# Recognition of a Cellulomonas polyketide cyclase / dehydrase by a minibinder

The target was a Cellulomonas polyketide cyclase / dehydrase and lipid transport protein, or possibly one domain of it.

Target sequence: MGVPKETSASIEIPVNPDLAWRALTTAAGAPTEPPVWHLEHAAVTLDTFSPAEAAGGYGAWNGVEYRVSAHLVPRGARQTLVVLTAESDLEPHGIAGAARAARSRRQVRRDLEALAAAVGEQVARWSTTAG

Starting binder: SNPPSVSYEDGSLTVRMSMKNYSRMYEELSELFPNGEYYVQRGQLVIEAKIEDKDDVIRAAKKLLRILARAETGGNEELSELRRLVRALIRVLE

All structures here were predicted, and every verdict on binding was computed from their interfaces rather than measured.

## The first helix and third strand of the binder

The first variant changed Met19, Tyr22 and Ser30 to Asp, and Tyr26 to Pro. It was predicted to bind far worse than the starting design, with no reliable pose. These helix residues had covered the target from Val73 to Gly76, with Tyr22 and Ser30 hydrogen bonding to its backbone. Carboxylates suit nonpolar contacts poorly, and proline may have disrupted the helix.

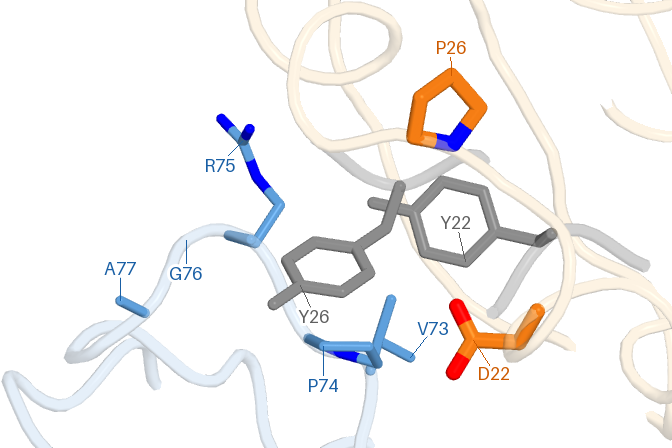
Tyr22 to Asp and Tyr26 to Pro, overlaid on the earlier pose near target Val73 to Ala77, with old side chains gray, new ones orange and target residues blue. Throughout, dashed lines are the polar contacts of just the one model drawn; the discussion ignores those that don't recur across predictions.

Next, Ser23 went to Glu in the helix and Tyr39 to Trp in the third strand. Computed binding went up. Glu23 rested against the target's Pro74, which serine had only grazed. Trp39 lay against the target's Pro4 and Lys5, where tyrosine had held no lasting contact, and binder Glu37 gained a salt bridge to Lys5. An indole offers a broad face to proline and lysine, but either edit could have helped. This variant became the current lead.

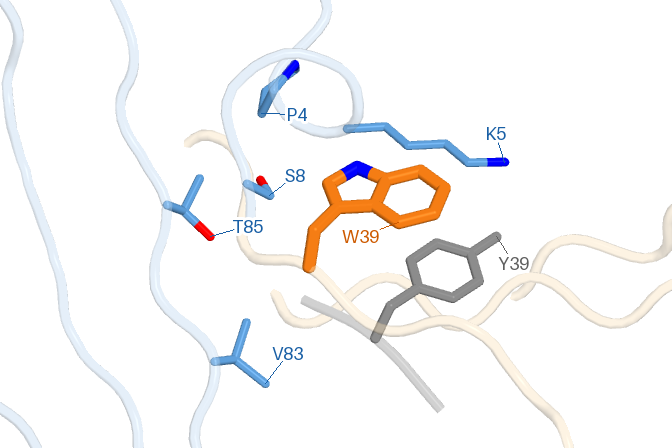
Tyr39 to Trp, with target Pro4, Lys5 and Thr85.

Tyr26 to Trp with Gln41 to Phe greatly underperformed the current lead in silico. Trp26 kept the contacts with target Pro74, Arg75 and Gly76, and Phe41 extended its reach from target Pro4 to Gly2 and Val3. However, binder residues 30 and 33 lost hydrogen bonds to the Arg75 backbone, and Glu23 left Pro74 and sat near the target's Glu53. Repulsion between these glutamates may have contributed.

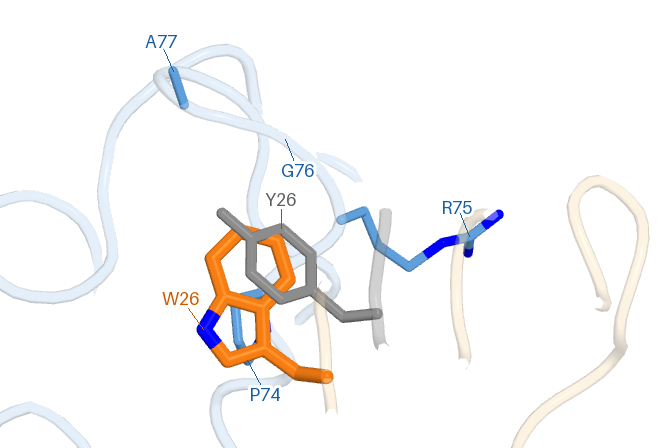
Tyr26 to Trp, with target Pro74, Arg75 and Gly76.

Ser30 to Trp, Val40 to Lys and Arg42 to Lys were together computed to be highly unfavorable, and no dependable pose emerged. Ser30 had hydrogen bonded to the target's Arg75 backbone. Val40 had touched target His71, while the backbones of residues 40 and 42 bonded to target Thr85 and Glu87. Bulk at 30 or a sheltered charge at 40 could have upset this arrangement.

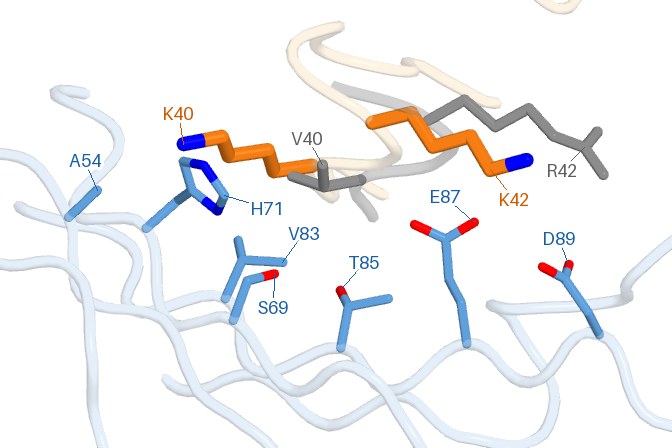
Val40 to Lys and Arg42 to Lys, overlaid on the earlier pose near target His71, Thr85 and Glu87.

With Tyr22 to Gln and Trp39 to Tyr, computed binding fell sharply and the pose became uncertain. The edits removed the ring on the target's Val73 and Pro74 and the indole on its Pro4 and Lys5. Since the starting design had docked with Tyr39, losing Tyr22 seemed the likelier cause.

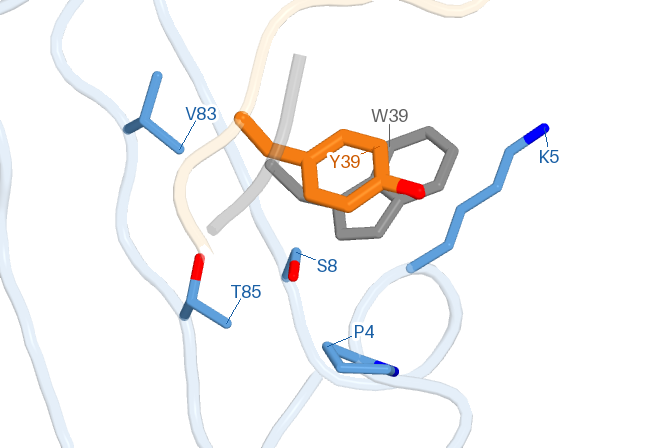
Trp39 to Tyr, overlaid on the earlier pose near target Pro4 and Lys5.

Another variant combined Phe33 to Tyr, Val40 to Ile, Arg42 to Lys and Glu48 to Asp. It was predicted to bind worse. Residues 33 and 42, both in loops, kept their backbone bonds, Asp48 retained the salt bridge to target Lys5, and Ile40 added packing on target Thr85. Binder Met19 lost touch with target His71, perhaps displaced by the larger isoleucine, though the contacts explained little.

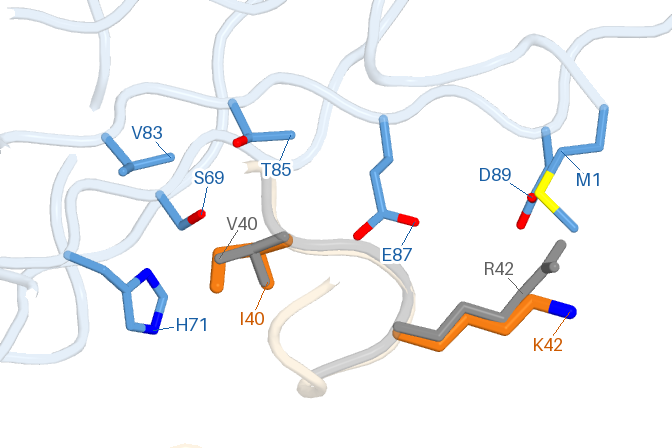
Val40 to Ile and Arg42 to Lys, with target His71, Thr85 and Glu87.

## The surface around target Pro74

Glu23 to Trp, Tyr26 to Trp, Gly36 to Ala and Trp39 to Tyr came together. Computed binding rose greatly, and the pose shifted. Where glutamate had reached only the target's Pro74, Trp23 also covered Pro17 and Glu53 and hydrogen bonded to the Leu72 backbone, as an indole NH can. Trp26 still spanned target Pro74 to Gly76, loop residue Ala36 brushed Arg75, and Tyr39 gave up the contacts with Pro4 and Lys5. The broader helix contact plausibly outweighed that loss, although no edit was isolated. All four edits passed into the new current lead.

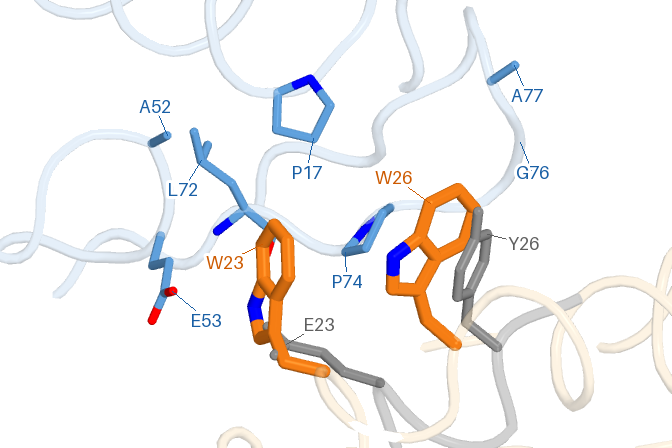
Tyr26 to Trp and Glu23 to Trp, with target Pro17, Glu53, Leu72 and Pro74.

Trp23 to Ser with Tyr39 to Trp was expected to hurt. In a shifted pose, Trp39 met the target's Pro4, Lys5 and Thr85. Ser23 touched Pro74 and bonded to its backbone, but could not cover Pro17 or Glu53, and binder Tyr22 and Trp26 both left Pro74. The gain on the strand apparently did not repay the losses on the helix.

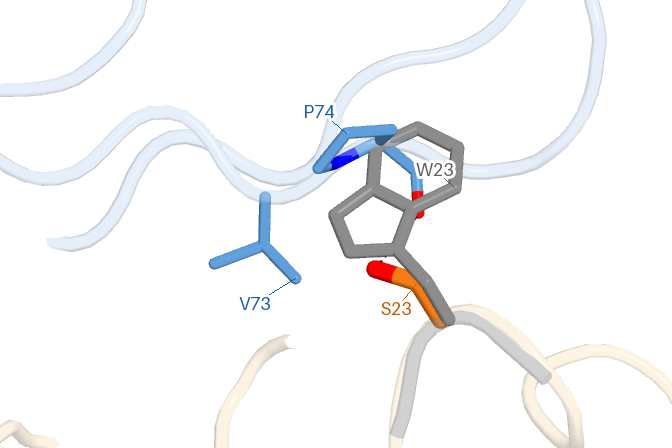
Trp23 to Ser near target Val73 and Pro74, with the old binder overlaid on the new pose.

## The target's N-terminal segment

Pairing Tyr39 to Trp with Gln41 to Phe lowered computed binding. Trp39, unlike the tyrosine, lay against the target's Val3 and Lys5 and hydrogen bonded to the Val3 backbone. Phe41 only skimmed target Val3, Pro4 and Glu87, much as glutamine had skimmed Glu6. A poorly seated ring may have offered little, but the contacts did not account for the decline.

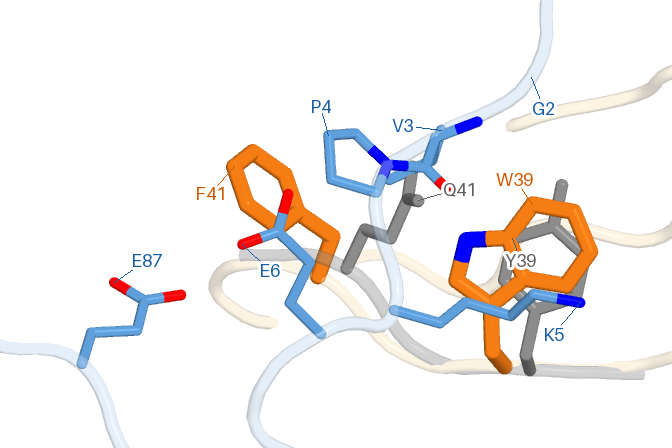
Gln41 to Phe and Tyr39 to Trp, with target Val3, Pro4, Lys5 and Glu87.

## Target Arg75 and the neighboring sheet

The variant with Trp26 to Tyr, Ser30 to Asp and Pro34 to Ala was predicted to bind much worse. Asp30 formed a salt bridge with the target's Arg75 and bonded to the Gly76 backbone, while Ala34 preserved proline's backbone bond to Arg75. Yet Tyr26 touched only Pro74, abandoning Arg75 and Gly76, and binder Trp23 lost its bond to target Leu72. The new ion pair seemed a poor substitute for those contacts.

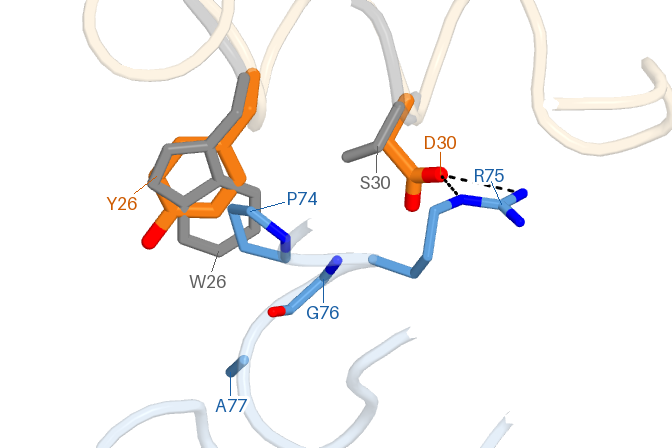
Trp26 to Tyr and Ser30 to Asp, with target Pro74, Arg75 and Gly76.

Tyr22 to His, Ser30 to Ala, Phe33 to Tyr and Gly43 to Thr jointly underperformed in silico by a wide margin. His22 stayed on the target's Pro74 but lost the bond to its backbone and the contact with Val73. Ala30, lacking a hydroxyl, no longer bonded to target Arg75, and Tyr33 lost its faint contact there. Thr43 gained a backbone bond to target Glu6, apparently too little to offset a less well anchored helix.

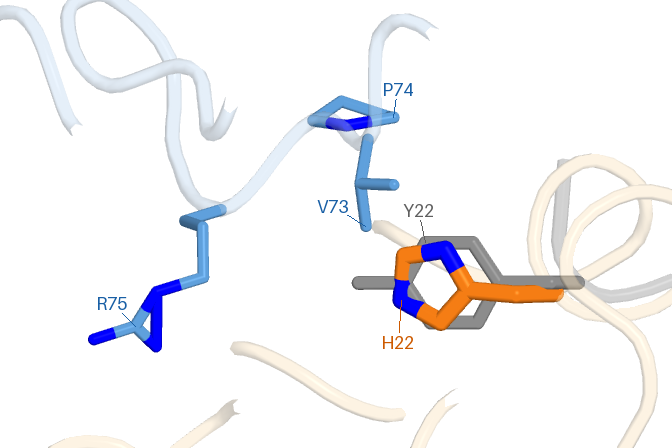
Tyr22 to His, with target Val73, Pro74 and Arg75.

Changing Met19 to Asn, Trp26 to Lys, Ala36 to Asn and Val40 to Glu was expected to hurt severely. No credible pose remained. Met19 and Val40 had covered the target's His71, Val73 and Val83, a largely nonpolar patch where an amide and a carboxylate would be costly to bury. Lys26 also put a positive charge where an indole had lain against target Arg75.

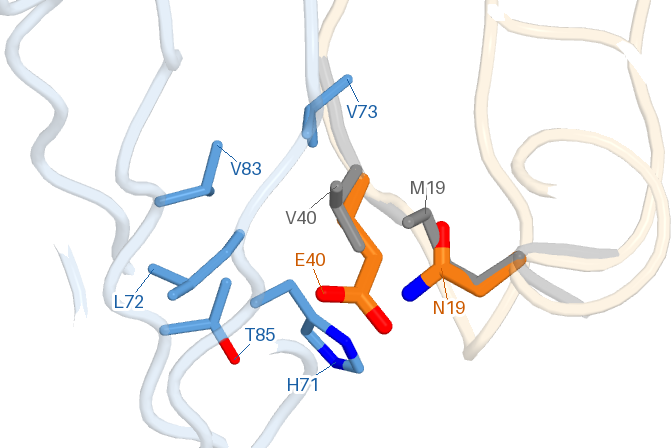
Val40 to Glu and Met19 to Asn, overlaid on the earlier pose near target His71, Val73 and Val83.

Trp23 to Arg, Trp26 to Tyr and Ala36 to Gly drove computed binding far down. Arg23 bonded to the backbones of target Glu53 and Leu72 and still touched Pro74, but no longer reached Pro17. Tyr26 kept the same partners as tryptophan, and Gly36 lost the light touch on target Arg75. Reduced aromatic surface may have mattered, though the contacts changed only modestly.

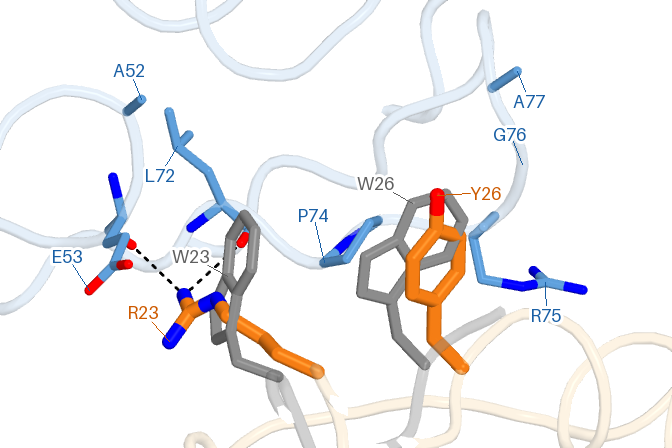
Trp23 to Arg and Trp26 to Tyr, with target Glu53, Leu72, Pro74 and Arg75.

The combination of Tyr22 to Leu, Trp26 to Ser, Val40 to His and Gly43 to Gln was computed to be strongly unfavorable and could not be placed reliably. It stripped two aromatic side chains from the stretch between target Val73 and Gly76, and replaced the valine on target His71 and Val83 with a larger, polar ring. Either change could have undermined docking.

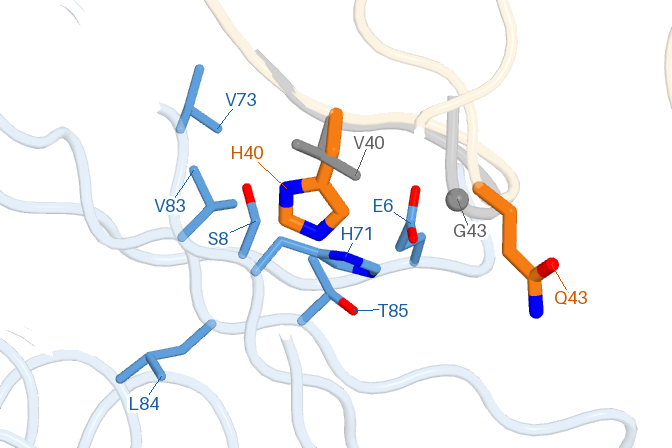
Val40 to His and Gly43 to Gln, overlaid on the earlier pose near target Glu6, His71 and Val83.

Asn2 to Pro, Trp23 to Arg and Ala36 to Gly gave a variant predicted to bind worse. Residue 2 stayed clear of the target, and residue 36 still grazed its Arg75. Arg23 again bonded to the backbones of target Glu53 and Leu72, but covered neither Pro17 nor Pro74. The decline was milder than when Arg23 and Gly36 came with Tyr26, which suggested that Trp26 was useful, provided Pro2 had little effect.

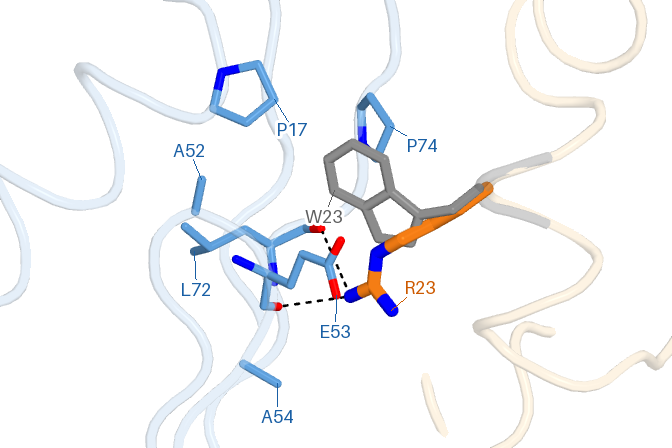
Trp23 to Arg, with target Pro17, Glu53, Leu72 and Pro74.

Met19 to Trp, Phe33 to Trp, Tyr38 to Gln and Leu45 to Val made a variant that fell far short in silico, without a trustworthy pose. Met19 and fourth-strand Leu45 had both rested on the target's Val73, and Tyr38 on its Arg75. A rigid indole and a shorter valine may have fitted poorly around Val73, while glutamine removed another ring from Arg75.

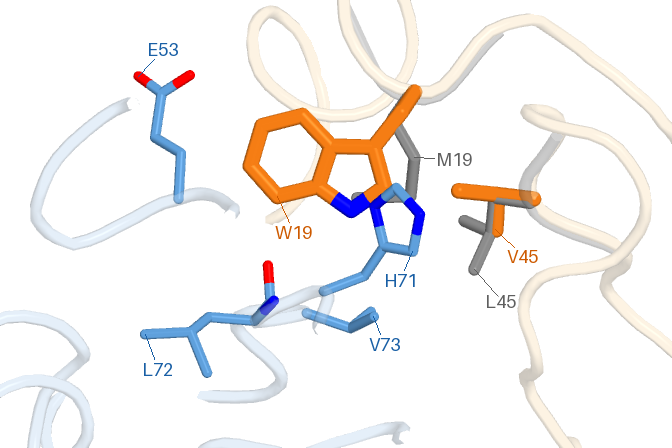
Met19 to Trp and Leu45 to Val, overlaid on the earlier pose near target His71 and Val73.

## Target Pro74 and the N-terminal segment

Trp23 to Ser, Tyr39 to Trp and Gln41 to Phe were introduced together. The variant outperformed the current lead in silico and replaced it. The pose shifted, and Ser23 traded tryptophan's broad contacts for a hydrogen bond to the target's Pro74 backbone. Binder Tyr22 moved from Pro74 onto target Arg75 and Leu81. Trp39 lay along target Pro4, Lys5 and Glu6 and bonded to the Pro4 backbone, while Phe41 settled on Val3 and Pro4.

Trp39 with only Ser23, or with only Phe41, had lowered computed binding, so each of those two edits helped in the presence of the other. The small serine probably permitted a pose in which both strand rings could seat.

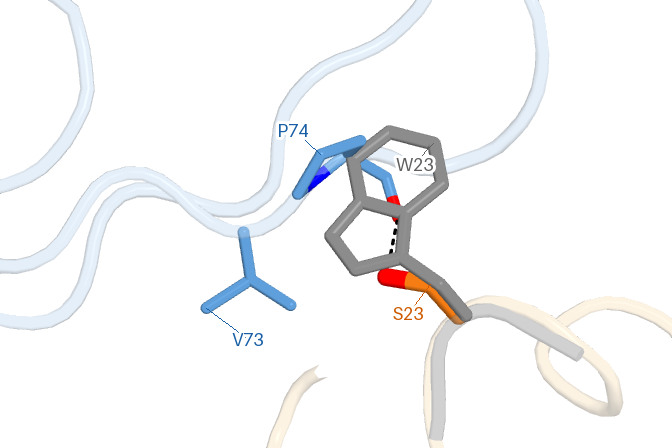
Trp23 to Ser near target Val73 and Pro74, with the old binder overlaid on the new pose.

## What the target wants from a binder

That variant was the best overall, with a confidently modelled interface, and was predicted to bind far better than the starting design. Its net edits were Tyr26 to Trp, Gly36 to Ala, Tyr39 to Trp and Gln41 to Phe.

Final binder: SNPPSVSYEDGSLTVRMSMKNYSRMWEELSELFPNAEYWVFRGQLVIEAKIEDKDDVIRAAKKLLRILARAETGGNEELSELRRLVRALIRVLE

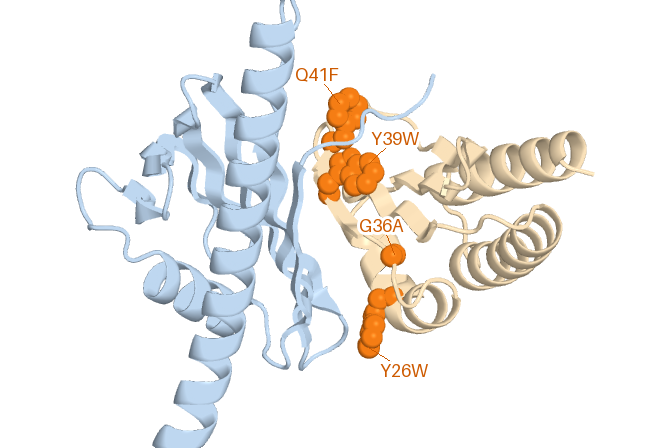
The final complex, with the target pale blue, the binder pale orange and side chains that differ from the start as orange spheres.

On the target's sheet, the predictions favored nonpolar and aromatic cover: binder Met19 and Val40 over His71, Val73 and Val83, Tyr38 on Ser10, Leu81 and Val83, and Tyr22 and Trp26 against Arg75. Backbone bonds from binder residues 38 and 40 to target Ser8 and Thr85 held the strand alongside.

At the target's N-terminal segment, they favored large rings at binder positions 39 and 41, with Glu37 and Glu48 pairing with target Lys5. Those rings went with a small serine at 23, whereas Trp23 suited a different pose.

The predictions disfavored variants that replaced Tyr22 or Ser30, shrank Trp26, or put polar or charged groups at 19 and 40, although these edits always came with others. Added salt bridges did not ensure better computed binding, and the value of a large side chain depended on the pose that the rest of the interface allowed.